Point mutations in a minibinder against FliS

The target was the flagellar secretion chaperone FliS from Nevskiaceae.

Target sequence: MSSAALDYYRATSAHAGVEAATPHKLVEMLYAGILERLITARGAIGHGDRQTKLRALSSALAIVEHLRLSLDHVSGGEIARNLDALYDYMGRRLLQANLHDDVDAIDELLDLTRRIKSAWDAIAPMA

Starting binder sequence: NKIKELVEKFEEKYKEFLEEFKKGASKEKLIEIAREMIKISDEAHEAMVEEKKKGGDIPFEEIYKKITNGLNIAVALILSLQ

Folding the sequences together gives this model.
Amino acid sequence: MSSAALDYYRATSAHAGVEAATPHKLVEMLYAGILERLITARGAIGHGDRQTKLRALSSALAIVEHLRLSLDHVSGGEIARNLDALYDYMGRRLLQANLHDDVDAIDELLDLTRRIKSAWDAIAPMA
Amino acid sequence: NKIKELVEKFEEKYKEFLEEFKKGASKEKLIEIAREMIKISDEAHEAMVEEKKKGGDIPFEEIYKKITNGLNIAVALILSLQ
């Protein structure tokens, strides 16, 4: 049941399990979490703060891996395969950013994640 | 069982989304269907929380995986139209 990404959500929520967030809100929070970690990592590289960079990028990678492992390839077909490739690409760029302090990789990831999160925000505005 | 009915309703709405996408429906129409999917998932969540309060054994992870997968695919398809 638990993964590092799910444990992260439970730690940021008042209670474990579903009581903290709806399924839609959970996914929105996962993408927001990736954005936060990328911003943190970008700043950490600029300040030479290796420990903060490592924690932020590792956490972002865990979130991406959770999203990827959640895919139902049987029912999702071609689109699930395309989304899997996107998450795989994001994971590889996160590793490059971590290994080489590659700010360009972080900026690309920020752009991709912002576009995805904007679409999520458009279909489920908060009240 | 209400939770099962709501999950089935979610799956039916997801299939409707996929059919409309294949037919070339507008981005606006697809967003409308996706919002309905979210409304159904919110109802399912509420029912799951209530059943857990009664001590019921609900497969939250399995249901969450199914719902989040459908929503993620719907969003990806909407993005592909930009």

All structures and outcomes below were predicted computationally, and none was confirmed by experiment.

Step 1. H45→L replaced a histidine on the binder's helix 2 that hydrogen-bonded to the backbone of target A21 and lay against A21, T22 and P23. If I had to sum up the prediction, it'd be much worse. The binder could no longer be placed reliably on FliS, possibly because a leucine side chain can neither form that hydrogen bond nor mimic the flat ring. The starting sequence remained the working design.

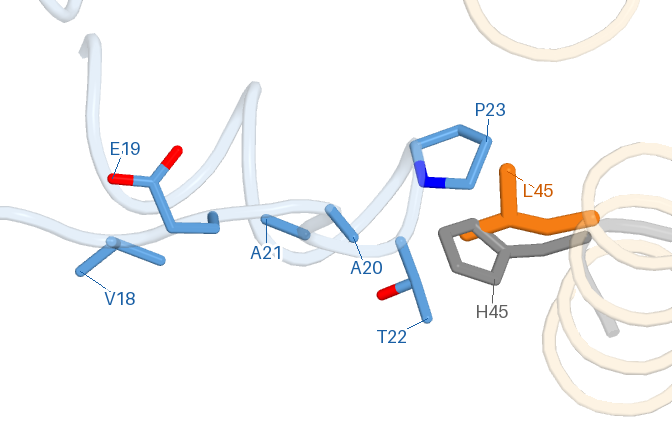
H45→L beside target A21, T22 and P23, with the old side chain in gray, the new one in orange and target residues in blue. In every panel, a dashed line is a polar contact in that particular model; the text follows the consensus of the predictions, so the two can differ.

Step 2. V49→T changed a helix 2 valine that only grazed target E19. The variant showed essentially unchanged predicted binding. Threonine made no lasting contact with FliS, so a similarly sized, more polar side chain probably mattered little at this edge of the interface. V49 stayed.

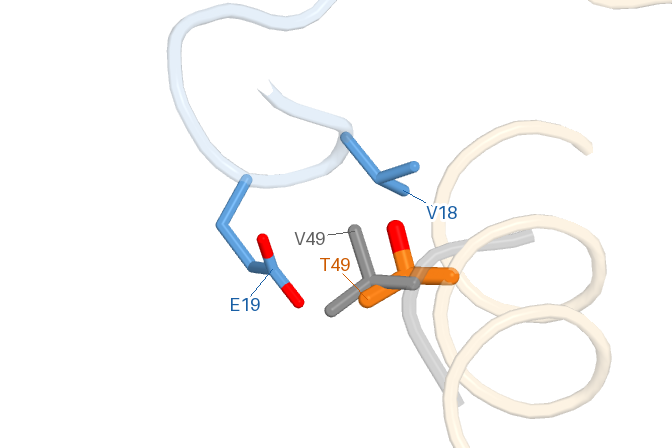
V49→T on the binder, with target V18 and E19.

Step 3. Y64→K replaced a helix 3 tyrosine that hydrogen-bonded to the backbone of target V18 and A21 and rested against V18, T22, P23 and L26. Modeling suggested that the binder lost much of its affinity. No dependable binding arrangement emerged. The likely problem was exchanging a broad aromatic ring for a flexible, charged chain on a largely nonpolar patch. The working design kept Y64.

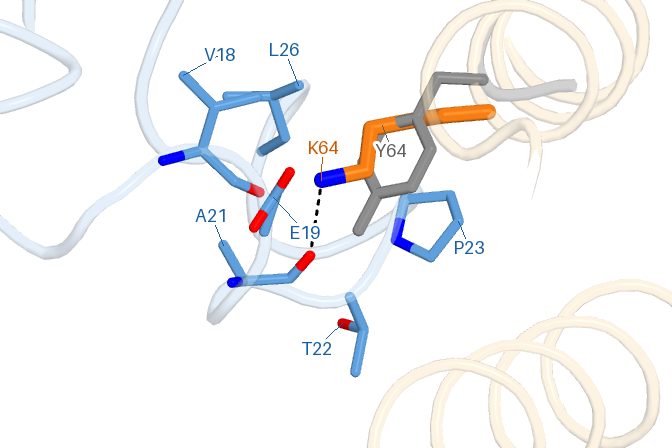
Y64→K on the binder, with target V18, A21, T22, P23 and L26.

Step 4. Q82→M altered the binder's last residue, which sat in a loop and brushed target R115. In a word, the predicted effect was neutral. Methionine did reach target A119, but a contact made from a presumably mobile chain end may have been worth little. The mutation was not carried forward.

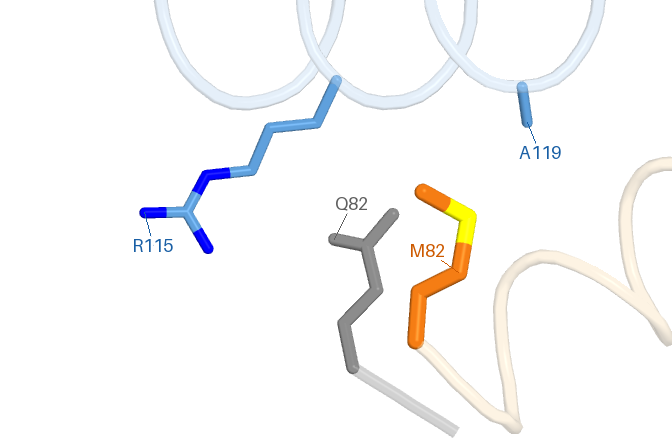
Q82→M on the binder, with target R115 and A119.

Step 5. I38→V shortened a helix 2 side chain that sat against target H24 and I123. This variant showed greatly improved predicted binding and became the working design. Valine kept those neighbors and added target P125, while binder I31 lost contact with target I123. My reading is that the space was tight, and that removing a carbon while keeping the β-branched shape let the helix settle more comfortably.

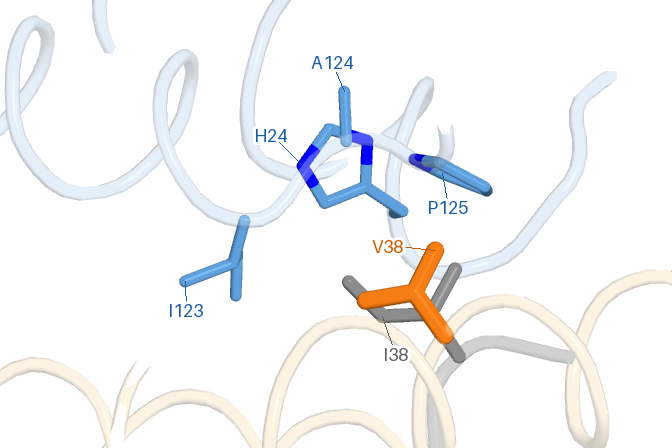
I38→V on the binder, with target H24, I123 and P125.

Step 6. S41→F put an aromatic ring in place of a helix 2 serine that lightly touched target P23. According to the modeling, affinity fell sharply, and S41 was retained. The complex was too uncertain to read contacts from. Phenylalanine may simply not have fitted between the helix and the target, since a residue that makes little contact can still have little room around it.

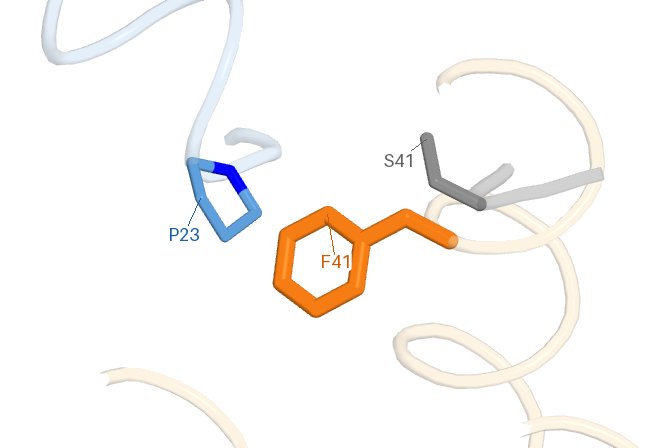
S41→F on the binder, with target P23.

Step 7. Y64→L removed the helix 3 tyrosine, which in the working design hydrogen-bonded to the backbone of target V18 and A21 and contacted V18, P23 and L26. My one-word summary of the prediction would be worse. Leucine held on to P23 and L26 but lost V18 and the hydrogen bonds, and binder L71 came away from target H24. Hydrophobic bulk apparently did only part of tyrosine's job, so the mutation was dropped.

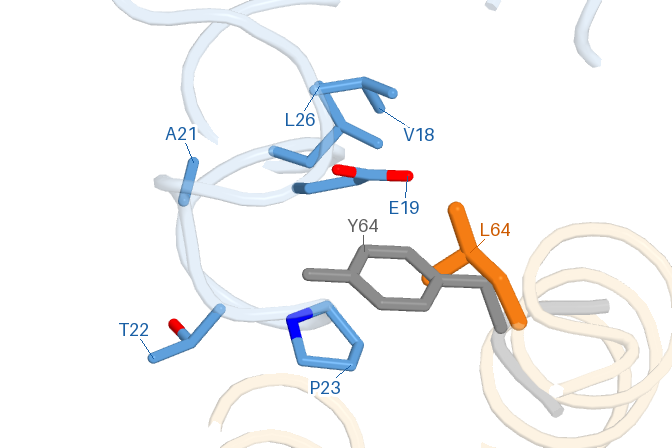
Y64→L on the binder, with target V18, A21, P23 and L26.

Step 8. Y64→M exchanged the same tyrosine, with its backbone hydrogen bonds and its packing against target V18, P23 and L26, for a flexible nonpolar chain. The variant showed reduced binding in the prediction, and Y64 stayed. Methionine contacted only P23, and binder L71 again lost target H24. Taken with lysine and leucine, this suggested that the site favored a ring carrying a hydrogen-bonding tip, although no variant separated those features.

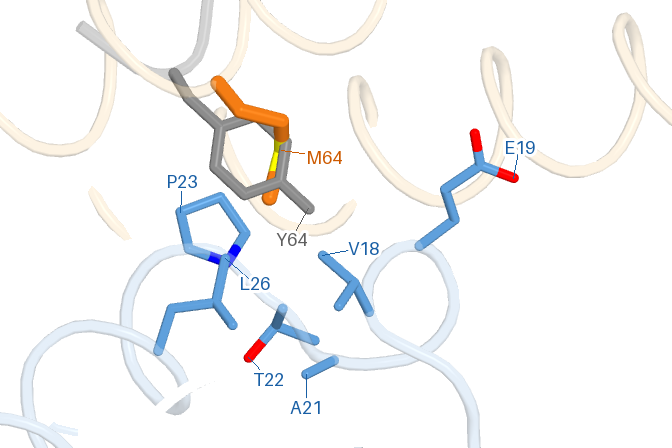
Y64→M on the binder, with target V18, A21, P23 and L26.

Step 9. L79→E placed an acid near the end of helix 3, where leucine had leaned on target R115 and I116. Modeling pointed to a large loss of affinity, so L79 was kept. Glutamate still touched R115 but not I116. Farther away, binder H45 lost its hydrogen bonds to the backbone of target E19 and A21, and E19 contacted binder V49 instead of F60. A nearby arginine evidently did not compensate for putting charge against a nonpolar surface, and the distant changes suggested that the whole binder had shifted.

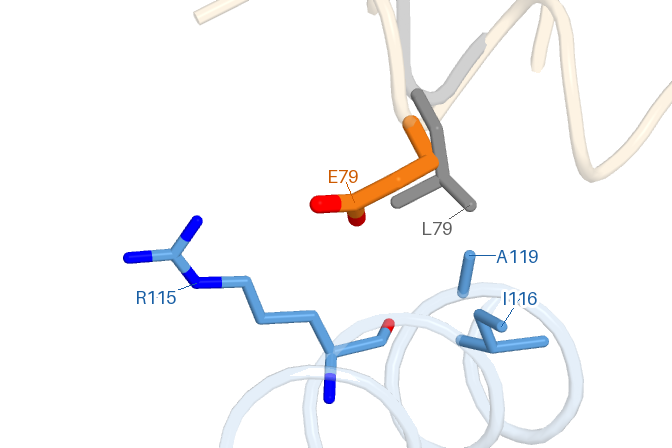
L79→E on the binder, with target R115, I116 and A119.

Step 10. V38→L enlarged the helix 2 residue nestled among target H24, I123 and P125. Summed up briefly, the computed result was far worse, and V38 remained. No trustworthy placement of the binder was found. Leucine is the same size as the original isoleucine, which had supported a defined interface, so shape probably mattered as well as volume. Branching farther from the backbone may have pushed bulk into the target.

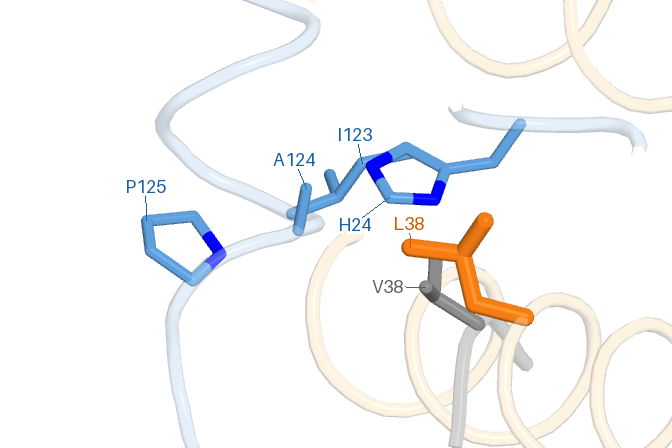
V38→L on the binder, with target H24, I123 and P125.

Step 11. I73→H replaced a helix 3 isoleucine that contacted target I79. The variant showed about the same predicted binding as the working design. Histidine gave up I79 and only skimmed target L71, D72, G76 and A80. Those glancing contacts may have roughly offset the loss of a modest hydrophobic one. The mutation was not adopted.

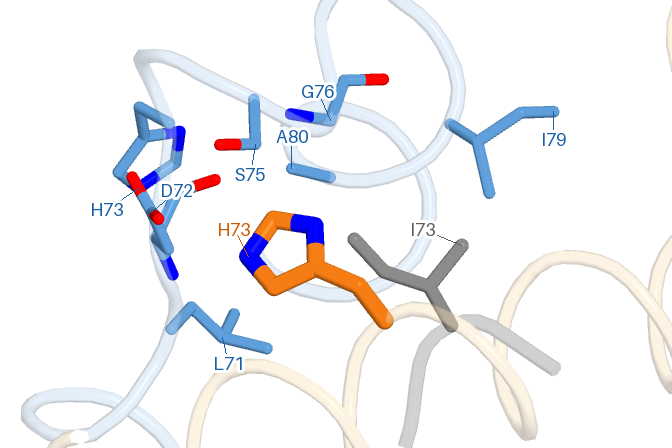
I73→H on the binder, with target L71, D72, G76, I79 and A80.

Step 12. N72→M changed a helix 3 asparagine that lay against target W120. Modeling suggested that the binder gained affinity, and M72 joined V38 in the working design. Methionine kept W120 and also reached target S70 and L71, although the binder's own L71 lost target H24. A longer, nonpolar side chain plausibly suited the tryptophan and leucine better than an amide, which is costly to bury without hydrogen-bond partners.

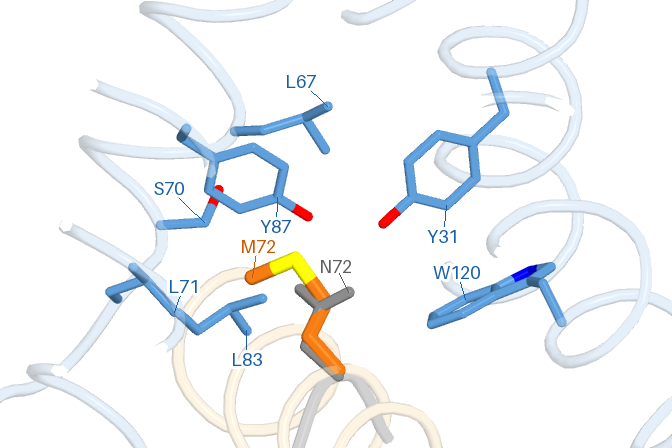
N72→M on the binder, with target S70, L71 and W120 among the surrounding residues.

Step 13. L79→M swapped out the helix 3 leucine, which by then contacted target I116 and A119. If I had to give the prediction one word, it'd be neutral. Methionine kept these contacts and added R115. Meanwhile, binder M72 traded target S70 for L67, L83 and Y87, and binder N69 lost target L71. The added contacts brought no clear benefit, but the contrast with glutamate suggested that nonpolar character was what counted at position 79. Leucine stayed.

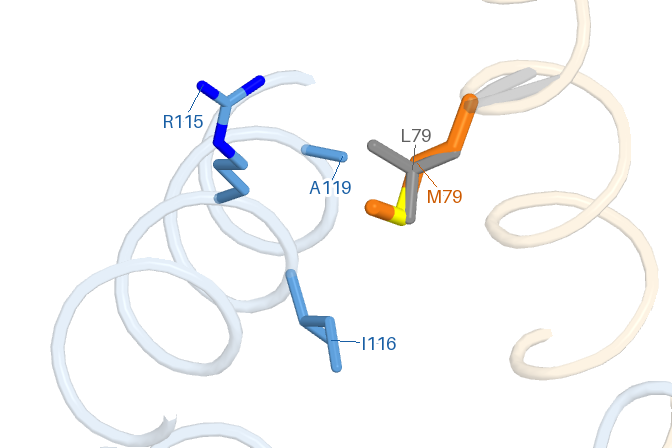
L79→M on the binder, with target R115, I116 and A119.

Step 14. E61→N removed a negative charge from a helix 3 position that had no persistent contact with FliS. The variant's computed binding was effectively unchanged. Asparagine did not engage the target either, which probably explained the indifference, and the loss of contact between binder M72 and target S70 had no evident cost. The working design kept E61.

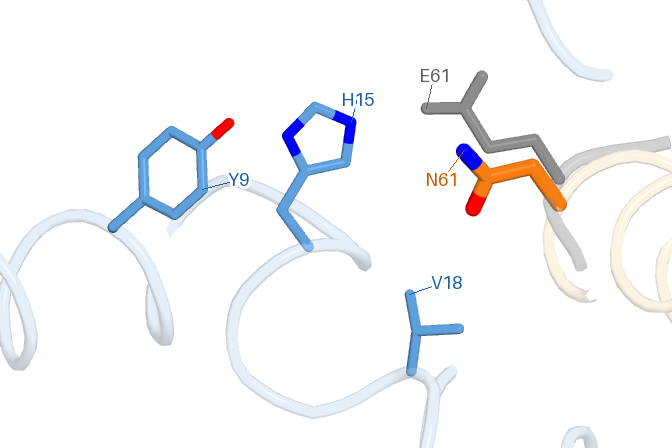
E61→N on the binder, with target Y9, H15 and V18.

Step 15. I73→Y introduced a large aromatic side chain on helix 3 where isoleucine touched target I79. The modeled binder gained affinity, and Y73 was carried forward. Tyrosine hydrogen-bonded to the backbone of target D72 and spread across G76, I79, A80 and L83. Binder N69 gained a hydrogen bond to the backbone of target S70 but stopped packing against D72, binder L71 regained target H24, and binder M72 lost target S70 and L71. Tyrosine probably had the reach to cover this patch and meet the backbone, which the smaller histidine had not done, though histidine was tried before M72 was present.

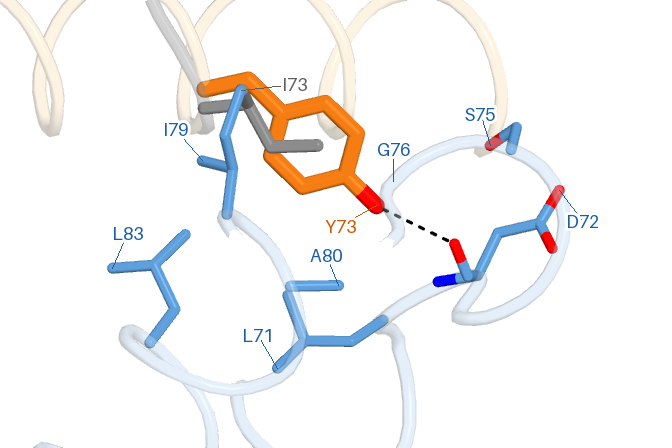
I73→Y on the binder, with target D72, G76, I79, A80 and L83.

Step 16. R35→G deleted a helix 2 side chain that hydrogen-bonded to the backbone of target A122 and lay along I123 and M126. The word for this prediction would be neutral. Glycine made only faint contact with I123 and P125, while binder I31 picked up target I123 and binder F60 picked up E19. These gains may have compensated, but the contacts did not clearly explain why so large a deletion was tolerated. R35 was retained.

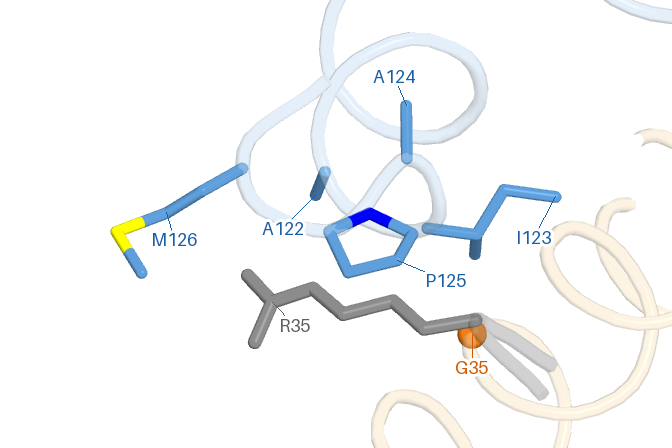
R35→G on the binder, with target A122, I123, P125 and M126.

Step 17. K39→T shortened a helix 2 residue that rested on target P125. The variant showed much the same predicted binding, and K39 stayed. Threonine scarcely reached P125, suggesting that this peripheral contact with the target's tail contributed little.

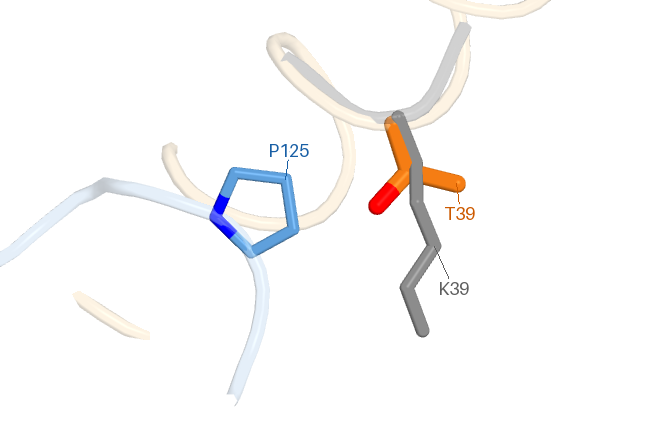
K39→T on the binder, with target P125.

The best design overall carried I38→V, N72→M and I73→Y. It ranked far above the starting sequence in predicted binding, and its interface was modeled with confidence.

Final binder sequence: NKIKELVEKFEEKYKEFLEEFKKGASKEKLIEIAREMVKISDEAHEAMVEEKKKGGDIPFEEIYKKITNGLMYAVALILSLQ

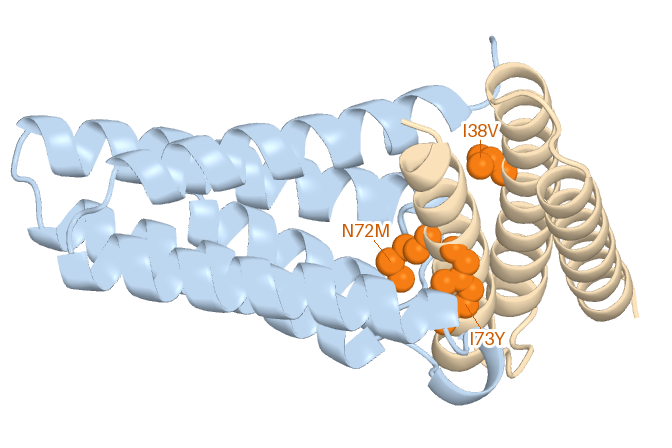
The final complex, with the target in pale blue, the binder in pale orange and the side chains that differ from the start as orange spheres.

As for what FliS wanted from a binder, the predictions favored ring-bearing side chains that packed against its surface while hydrogen-bonding to its loop backbone. Binder H45 and Y64 did this around target A20 through L26, and every replacement tried for them was worse. Binder Y73 did the same at target D72 and the neighboring helix from G76 to L83.

Elsewhere, the predictions favored nonpolar side chains of suitable shape. That meant a small, β-branched valine at binder position 38 against target H24, I123 and P125, methionine at 72 against target W120, and leucine or methionine at 79 against target I116 and A119. Binder A34, I67, T68, N69, L71, V75, A76 and L77 also lined the interface, but they were never varied, so their preferences remained unknown.

The changes to avoid, going by the predictions, were a larger side chain at binder position 38, a bulky ring at 41, a negative charge at 79, and loss of the hydrogen-bonding rings at 45 and 64. Positions 35, 39, 49, 61 and 82 each tolerated the one mutation tried there, with no clear predicted gain.